Binder design against a DUF559 domain-containing protein

The binder covers a largely hydrophobic surface of a DUF559 domain-containing protein from Alphaproteobacteria, formed by two helical stretches and their adjoining loops. All structures and binding effects described here are computed, not measured.

Target sequence: MSRSDRAAARNVAVLRARALRRTPSLPEGLLWQVLRTRPGDLKFRFQHPFERCTVDFYCPAARMVVEVDGDSHTMGSNPQRDAARDRWLATKGLHVLRFDAADVLRDVESVLRAILLAARR

Starting binder, 74 residues: MNEELVDIMLEIDKILQRIIRSDSSSDRLIEELARLVEEFRKLASKRPGSDNYRMLLKFIDDVIEEVIKRRERR

Predicted starting complex, target first:
């Protein structure tokens, strides 16, 4: 490795640190790293705001929302609020997919395949 | 083996979330994070060709760098 290669790697790290100020969890960050590459020629938006909520990932072309449910769901999530949020998103014609954090960490490629399959309907 | 990596990553995530959501972090949390990251790095290196783990390590390094910058501003 040359010094210029290490300098380039540090520059990428600084840009990623600025993006991390939105403070995603590790599974959200891992999934975003694959979704930002426009897999299947689909553009995803990270932490996209709607009128009543902000979603983890949004694909406009597929009218699809993707959510990563962390281990904090067992310690502090509100299932009734999640259901109301999903109903509201459905009234906007949005399809919601949910994945457990552990499943994303275990096999992000399987999660990606499920997302792309759902996007093709 | 995959279960061990997932378990370590979930523990790392818990510690990172505590550090990110708080303006203060103890030296113990940072030391524990460093130990878990090194353990993860060792285990992941035994699986050459897995770019996902390399991207996660780089992501973790970015968060640690930001935490250090926050502590230096205080």
């Amino acid at each position: 490795m040359s010094r210029s290669d290490r300098a380039a790697a540090r520059n990428v790290a600084v840009l990623r640190a600025r993006a991390l100020r939105r403070t995603p969890s590790l599974p959200e960050g891992l999934l975003w790293q694959v979704l930002r590459t426009r897999p299947g020629d689909l553009k995803f938006r990270f932490q996209h705001p709607f009128e009543r909520c902000t979603v983890d990932f949004y694909c406009p072309a597929a009218r699809m929302v993707v959510e990563v449910d962390g281990d904090s769901h067992t310690m502090g999530s509100n299932p009734q609020r999640d259901a109301a949020r999903d109903r509201w998103l459905a009234t906007k014609g949005l399809h919601v997919l949910r994945f457990d954090a552990a499943d994303v960490l275990r096999d992000v490629e399987s999660v990606l395949r499920a997302i792309l399959l759902a996007a093709r309907r | 083996m995959n279960e061990e990596l997932v378990d370590i990553m979930l523990e790392i995530d818990k510690i990172l979330q505590r550090i990110i959501r708080s303006d203060s972090s103890s030296d113990r949390l940072i030391e524990e994070l460093a130990r878990l990251v090194e353990e993860f790095r060792k285990l992941a290196s035994k699986r050459p060709g897995s770019d996902n783990y390399r991207m996660l390590l780089k992501f973790i390094d970015d968060v640690i760098e930001e935490v250090i910058k926050r502590r230096e501003r205080r």

The binder meets the target with its first and third helices. Target residues are labelled as such below, and all others belong to the binder. The starting design is the initial running best.

The first variant is D13E/N52L. D13, in helix 1, lies against target S25 and L26 and hydrogen bonds to the latter's backbone, while N52, in helix 3, grazes target L30 and V108. The predicted effect on binding is strongly unfavorable. No reliable bound structure emerges, and the two swaps cannot be judged separately.

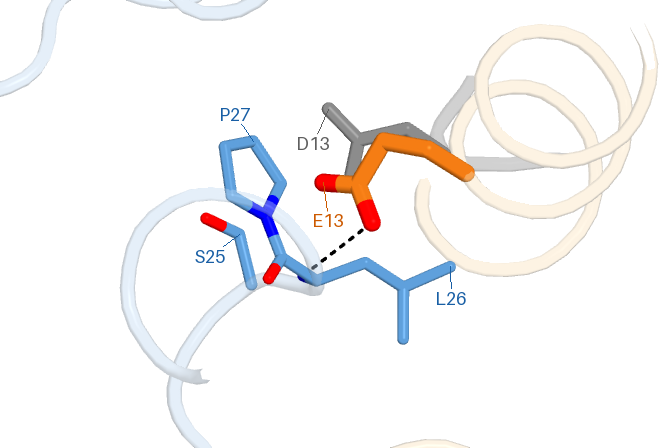
D13E near target S25, L26 and P27, with the old side chain gray, the new one orange and target residues blue. The close-ups each come from a single predicted structure, whose polar contacts are dashed; the description keeps to bonds found in a majority of the models.

D13Q changes only the aspartate that bonds to target L26. This variant is predicted to bind far less tightly than the running best, and its placement is uncertain. Glutamine is longer and uncharged, so it may be a poor partner for a backbone site that suits a short carboxylate.

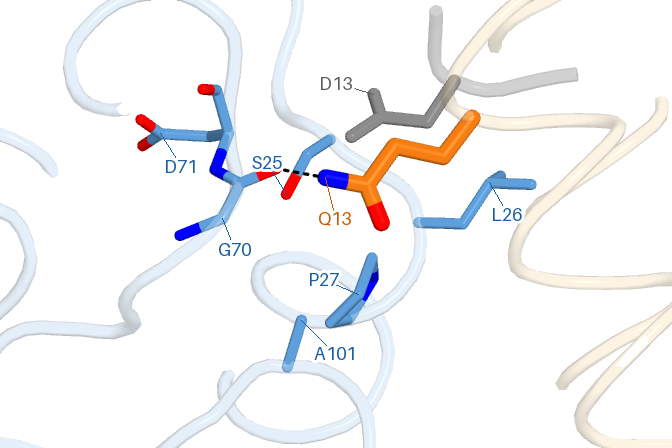
D13Q near target S25, L26 and P27.

D62W replaces a helix 3 residue that has no lasting target contact. The swap leaves predicted binding about as it is and is not kept. The tryptophan reaches target A19, but this peripheral contact apparently adds little.

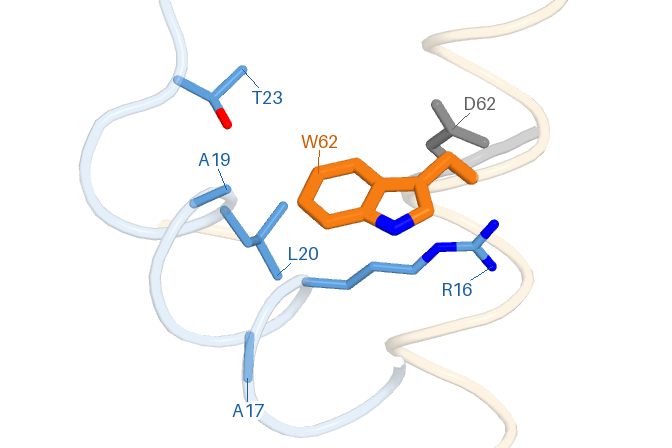
D62W near target A19, L20 and T23.

R21A/F59L pairs a helix 1 position that makes no regular contact with a helix 3 phenylalanine resting on target P24 and L26. Together they make the modelled interaction stronger, and this becomes the running best. The binder shifts: L59 meets target L26, G29 and L30, M55 gains target L30, and A21 still makes no regular contact. Leucine may fit more closely against the target helix, where glycine leaves room, though neither swap is tested alone.

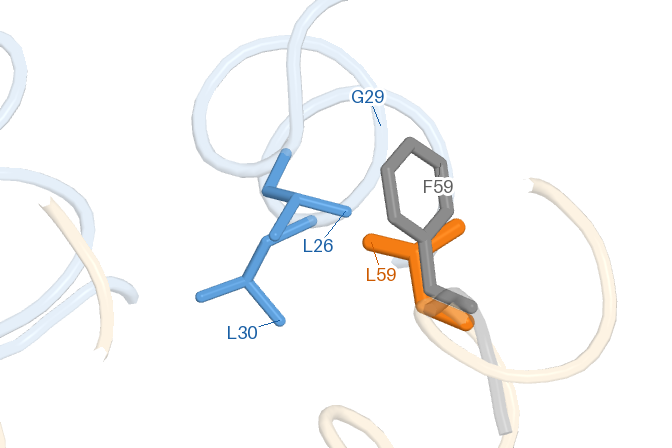
F59L near target L26, G29 and L30.

L5R puts a charge at a helix 1 position with no persistent target contact. Versus the running best, this is probably the weaker binder. The binder moves, but the arginine finds no stable partner either, so direct contacts do not explain the loss.

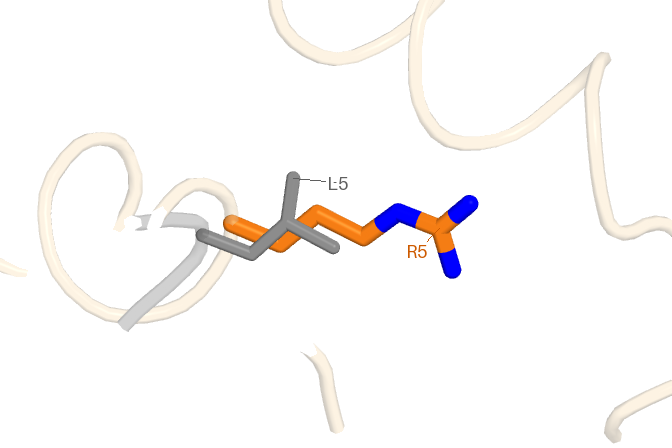
L5R, with no target residue close enough to draw.

N52Q lengthens a helix 3 amide that now only brushes target V108. The computed effect on binding is favorable, and the swap joins the running best. As the binder resettles, Q52 lies against target L30 and V108 and hydrogen bonds to the backbone of target L105 and V108. The extra methylene probably brings the amide within reach of backbone groups at the end of that helix.

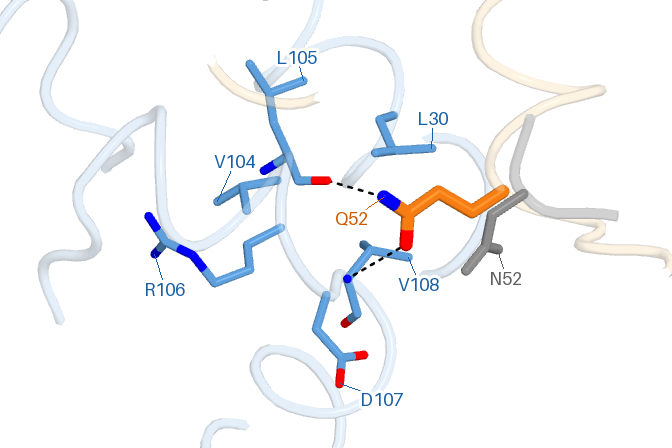
N52Q near target L30, L105 and V108.

D13I puts a branched hydrocarbon in place of the aspartate at target S25 and L26. The variant is expected to bind much less tightly than the running best. The model finds no dependable complex, plausibly because isoleucine cannot hydrogen bond through its side chain.

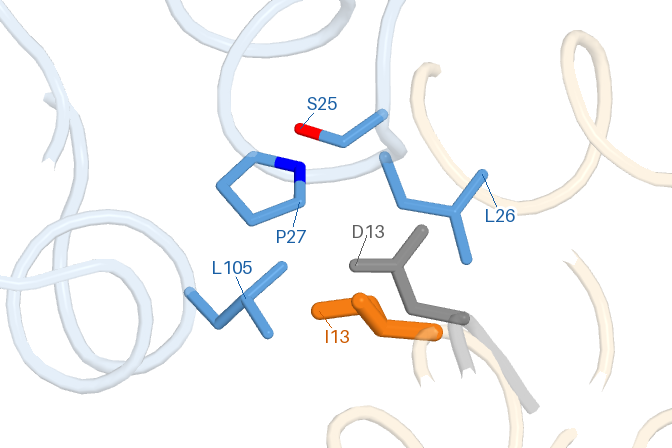
D13I near target S25, L26 and P27.

Q52L removes the amide that bonds to the backbone of target L105 and V108. This weakens predicted binding. Leucine keeps the contact with target L30 but loses target V108 and both hydrogen bonds. Elsewhere, L10 gains target A101, while I12 leaves target L26 and L56 leaves target L105. Position 52 seems to need a polar tip as well as reach.

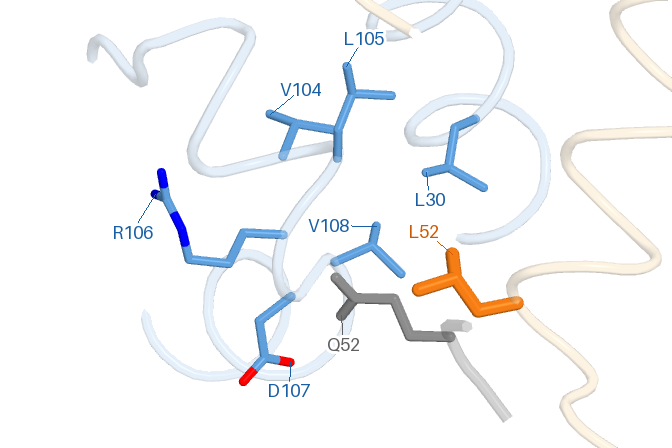
Q52L near target L30, L105 and V108.

L5R/I60A combines the swap at noncontacting L5 with a trim of I60, which rests on target L26 from helix 3. Relative to the running best, the modelled interaction is weaker. A60 still touches target L26, though I12 no longer does. M1 and V6 gain target L105, and M1 forms a backbone hydrogen bond with target R106. Since L5R was already unfavorable alone, the cost of I60A is unclear.

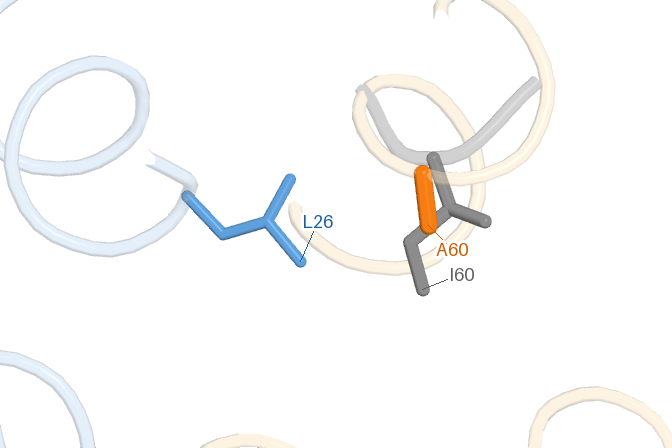
I60A near target L26.

N2A/V6A changes an N-terminal loop residue with no settled contact and a helix 1 valine lying on target A102 and R106. This is predicted to be by far the weaker binder. A2 skims target R106, and A6 touches target L105 and R106 but not A102. Losing the valine's bulk may loosen the fit, although N2 could also help stabilize the start of the helix.

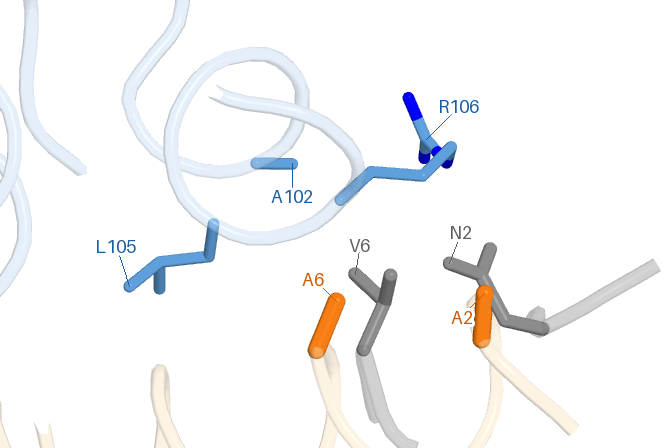
N2A and V6A near target A102, L105 and R106.

D13G removes the side chain that bonds to target L26. The computed effect on binding is very unfavorable. Glycine only grazes that leucine, the hydrogen bond is gone, and I12 loses target L26 too. M1 and V6 make the same new contacts as in L5R/I60A without making up the loss. Glycine's flexibility may also destabilize helix 1.

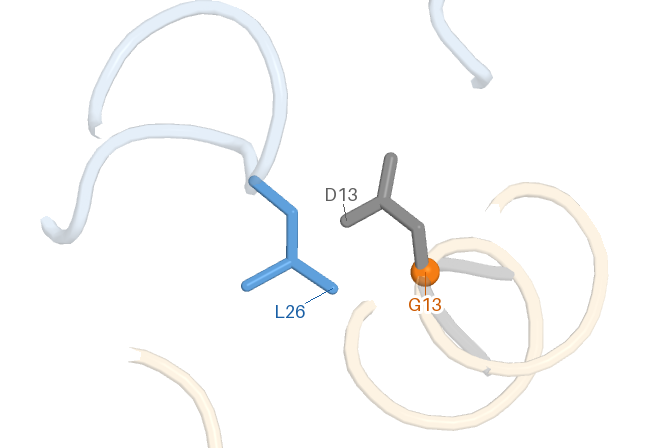
D13G near target L26.

D13E/L59M lengthens both the aspartate at target S25 and L26 and the leucine now lying on target G29, L30 and Q33. The variant is predicted to bind less tightly than the running best. E13 keeps target S25 and the backbone hydrogen bond but no longer packs against target L26, while M59 meets target L26 and G29 and gives up the other two. Either swap could be responsible, but the surviving bond suggests that glutamate can partly stand in for aspartate in this background.

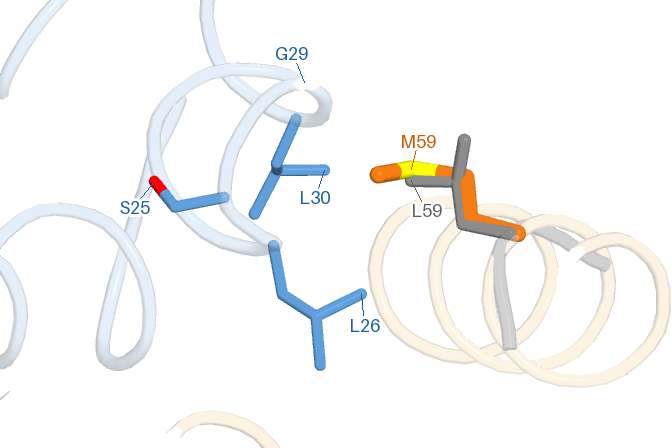
L59M near target L26, G29 and L30.

D13L replaces the hydrogen bonding partner of target L26 with a nonpolar side chain of similar shape. The swap sharply weakens predicted binding, leaving no trustworthy bound arrangement. This suggests that shape cannot substitute for the carboxylate.

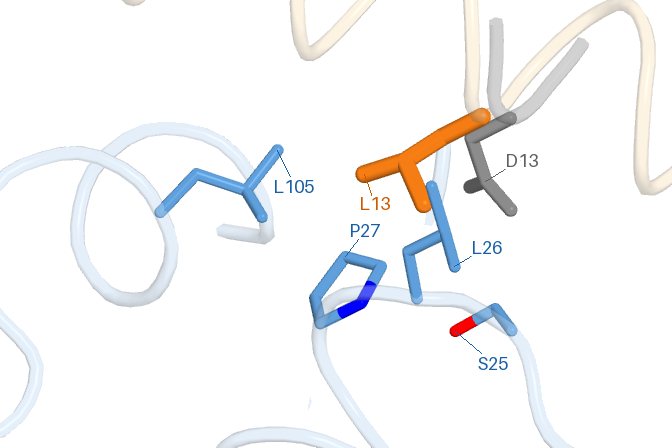
D13L near target S25, L26 and P27.

M9D/I60M changes the helix 1 methionine on target L105 and the isoleucine on target L26. The pair makes the modelled interaction much weaker, and the binder cannot be placed with confidence. A charge against a leucine is the likelier problem, but the swaps are not separated.

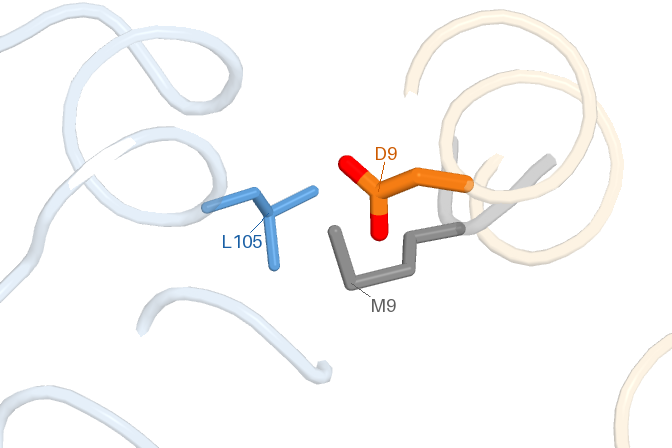
M9D near target L105.

I12P alters a residue in the middle of helix 1 that contacts target L26. Versus the running best, it is expected to be a far weaker binder, with no well-defined complex. Proline lacks a backbone NH and probably distorts the helix that presents D13.

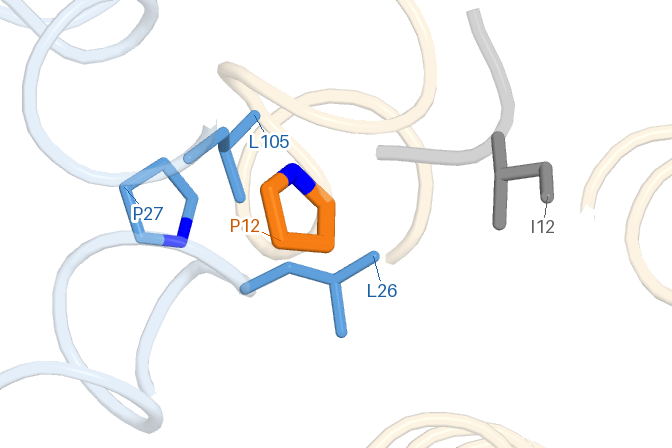
I12P near target L26, P27 and L105.

L10R replaces another helix 1 contact with target L105. The predicted effect on binding is unfavorable. Arginine forms a salt bridge with target D71 but leaves target L105, and the ion pair apparently does not repay the lost hydrophobic packing.

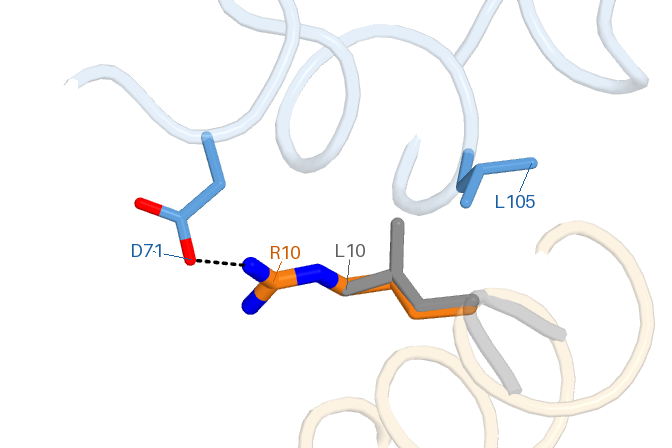
L10R near target D71 and L105.

V6N/I60E puts polar side chains in place of the valine on target A102 and R106 and the isoleucine on target L26. The variant is computed to bind far less tightly than the running best and has no convincing docked position. Either swap could impose the cost of burying a polar group against a nonpolar surface.

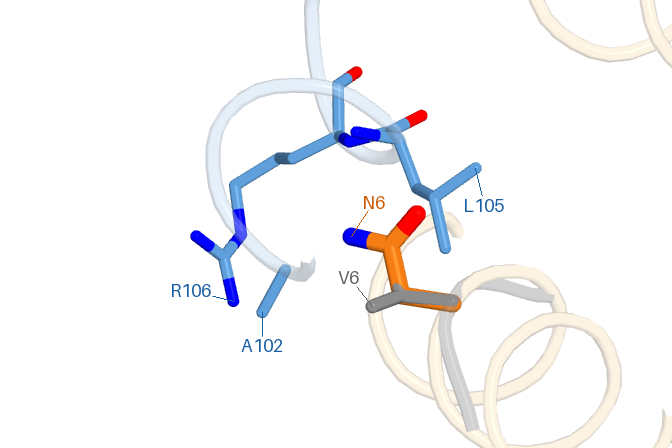
V6N near target A102, L105 and R106.

E66M replaces a helix 3 glutamate that has no consistent target contact. It strengthens predicted binding and becomes the running best. Methionine only brushes target T23, while M1 and V6 gain target L105 and M1 bonds to the backbone of target R106. Those N-terminal contacts also appear in losing variants, so the contacts do not fully explain the gain. Removing a charge at the rim may help.

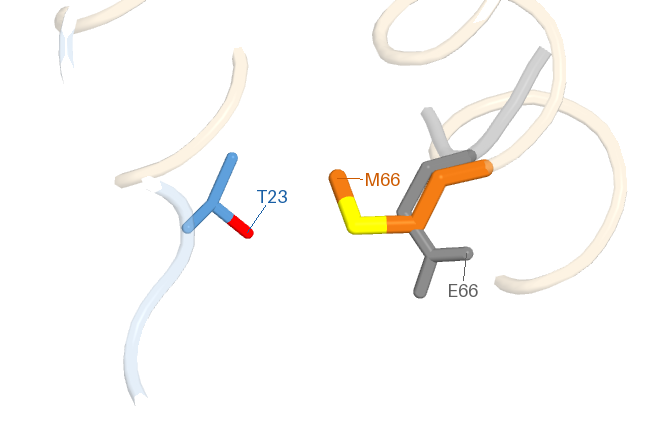
E66M near target T23.

The best design overall carries R21A/N52Q/F59L/E66M. It is predicted to bind much more tightly than the start, with a confidently modelled interface that also includes a salt bridge from E3 to target R106.

Final binder: MNEELVDIMLEIDKILQRIIASDSSSDRLIEELARLVEEFRKLASKRPGSDQYRMLLKLIDDVIEMVIKRRERR

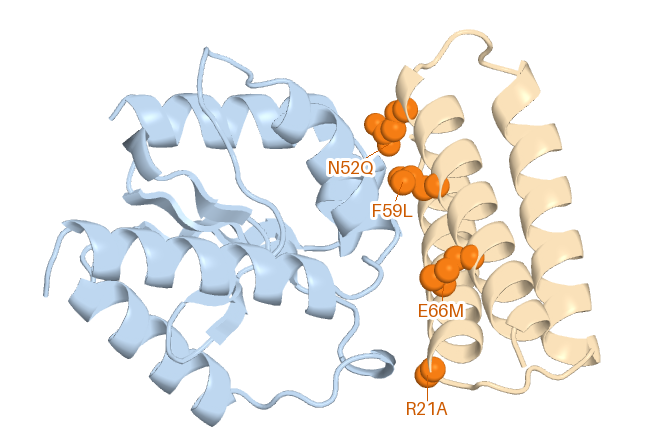
The final complex, with the target pale blue, the binder pale orange and the changed side chains as orange spheres.

The predictions favor nonpolar cover over three target leucines. M9, I12, L16 and I60 surround target L26; M55, L56 and L59 cover target L30; and M1, V6, M9, L10 and L56 meet target L105. Beside this packing, they favor two polar side chains that bond to the target backbone: a short carboxylate at 13 for target L26, and a glutamine at 52 for target L105 and V108. Methionine is preferred to glutamate at 66, and leucine at 59 is supported only in combination with R21A.

The predictions argue against replacing D13, making position 52 nonpolar, putting proline in the middle of helix 1, or placing arginine at 5 or 10. Evidence from paired swaps also cautions against shrinking V6 or putting polar groups at 6, 9 and 60.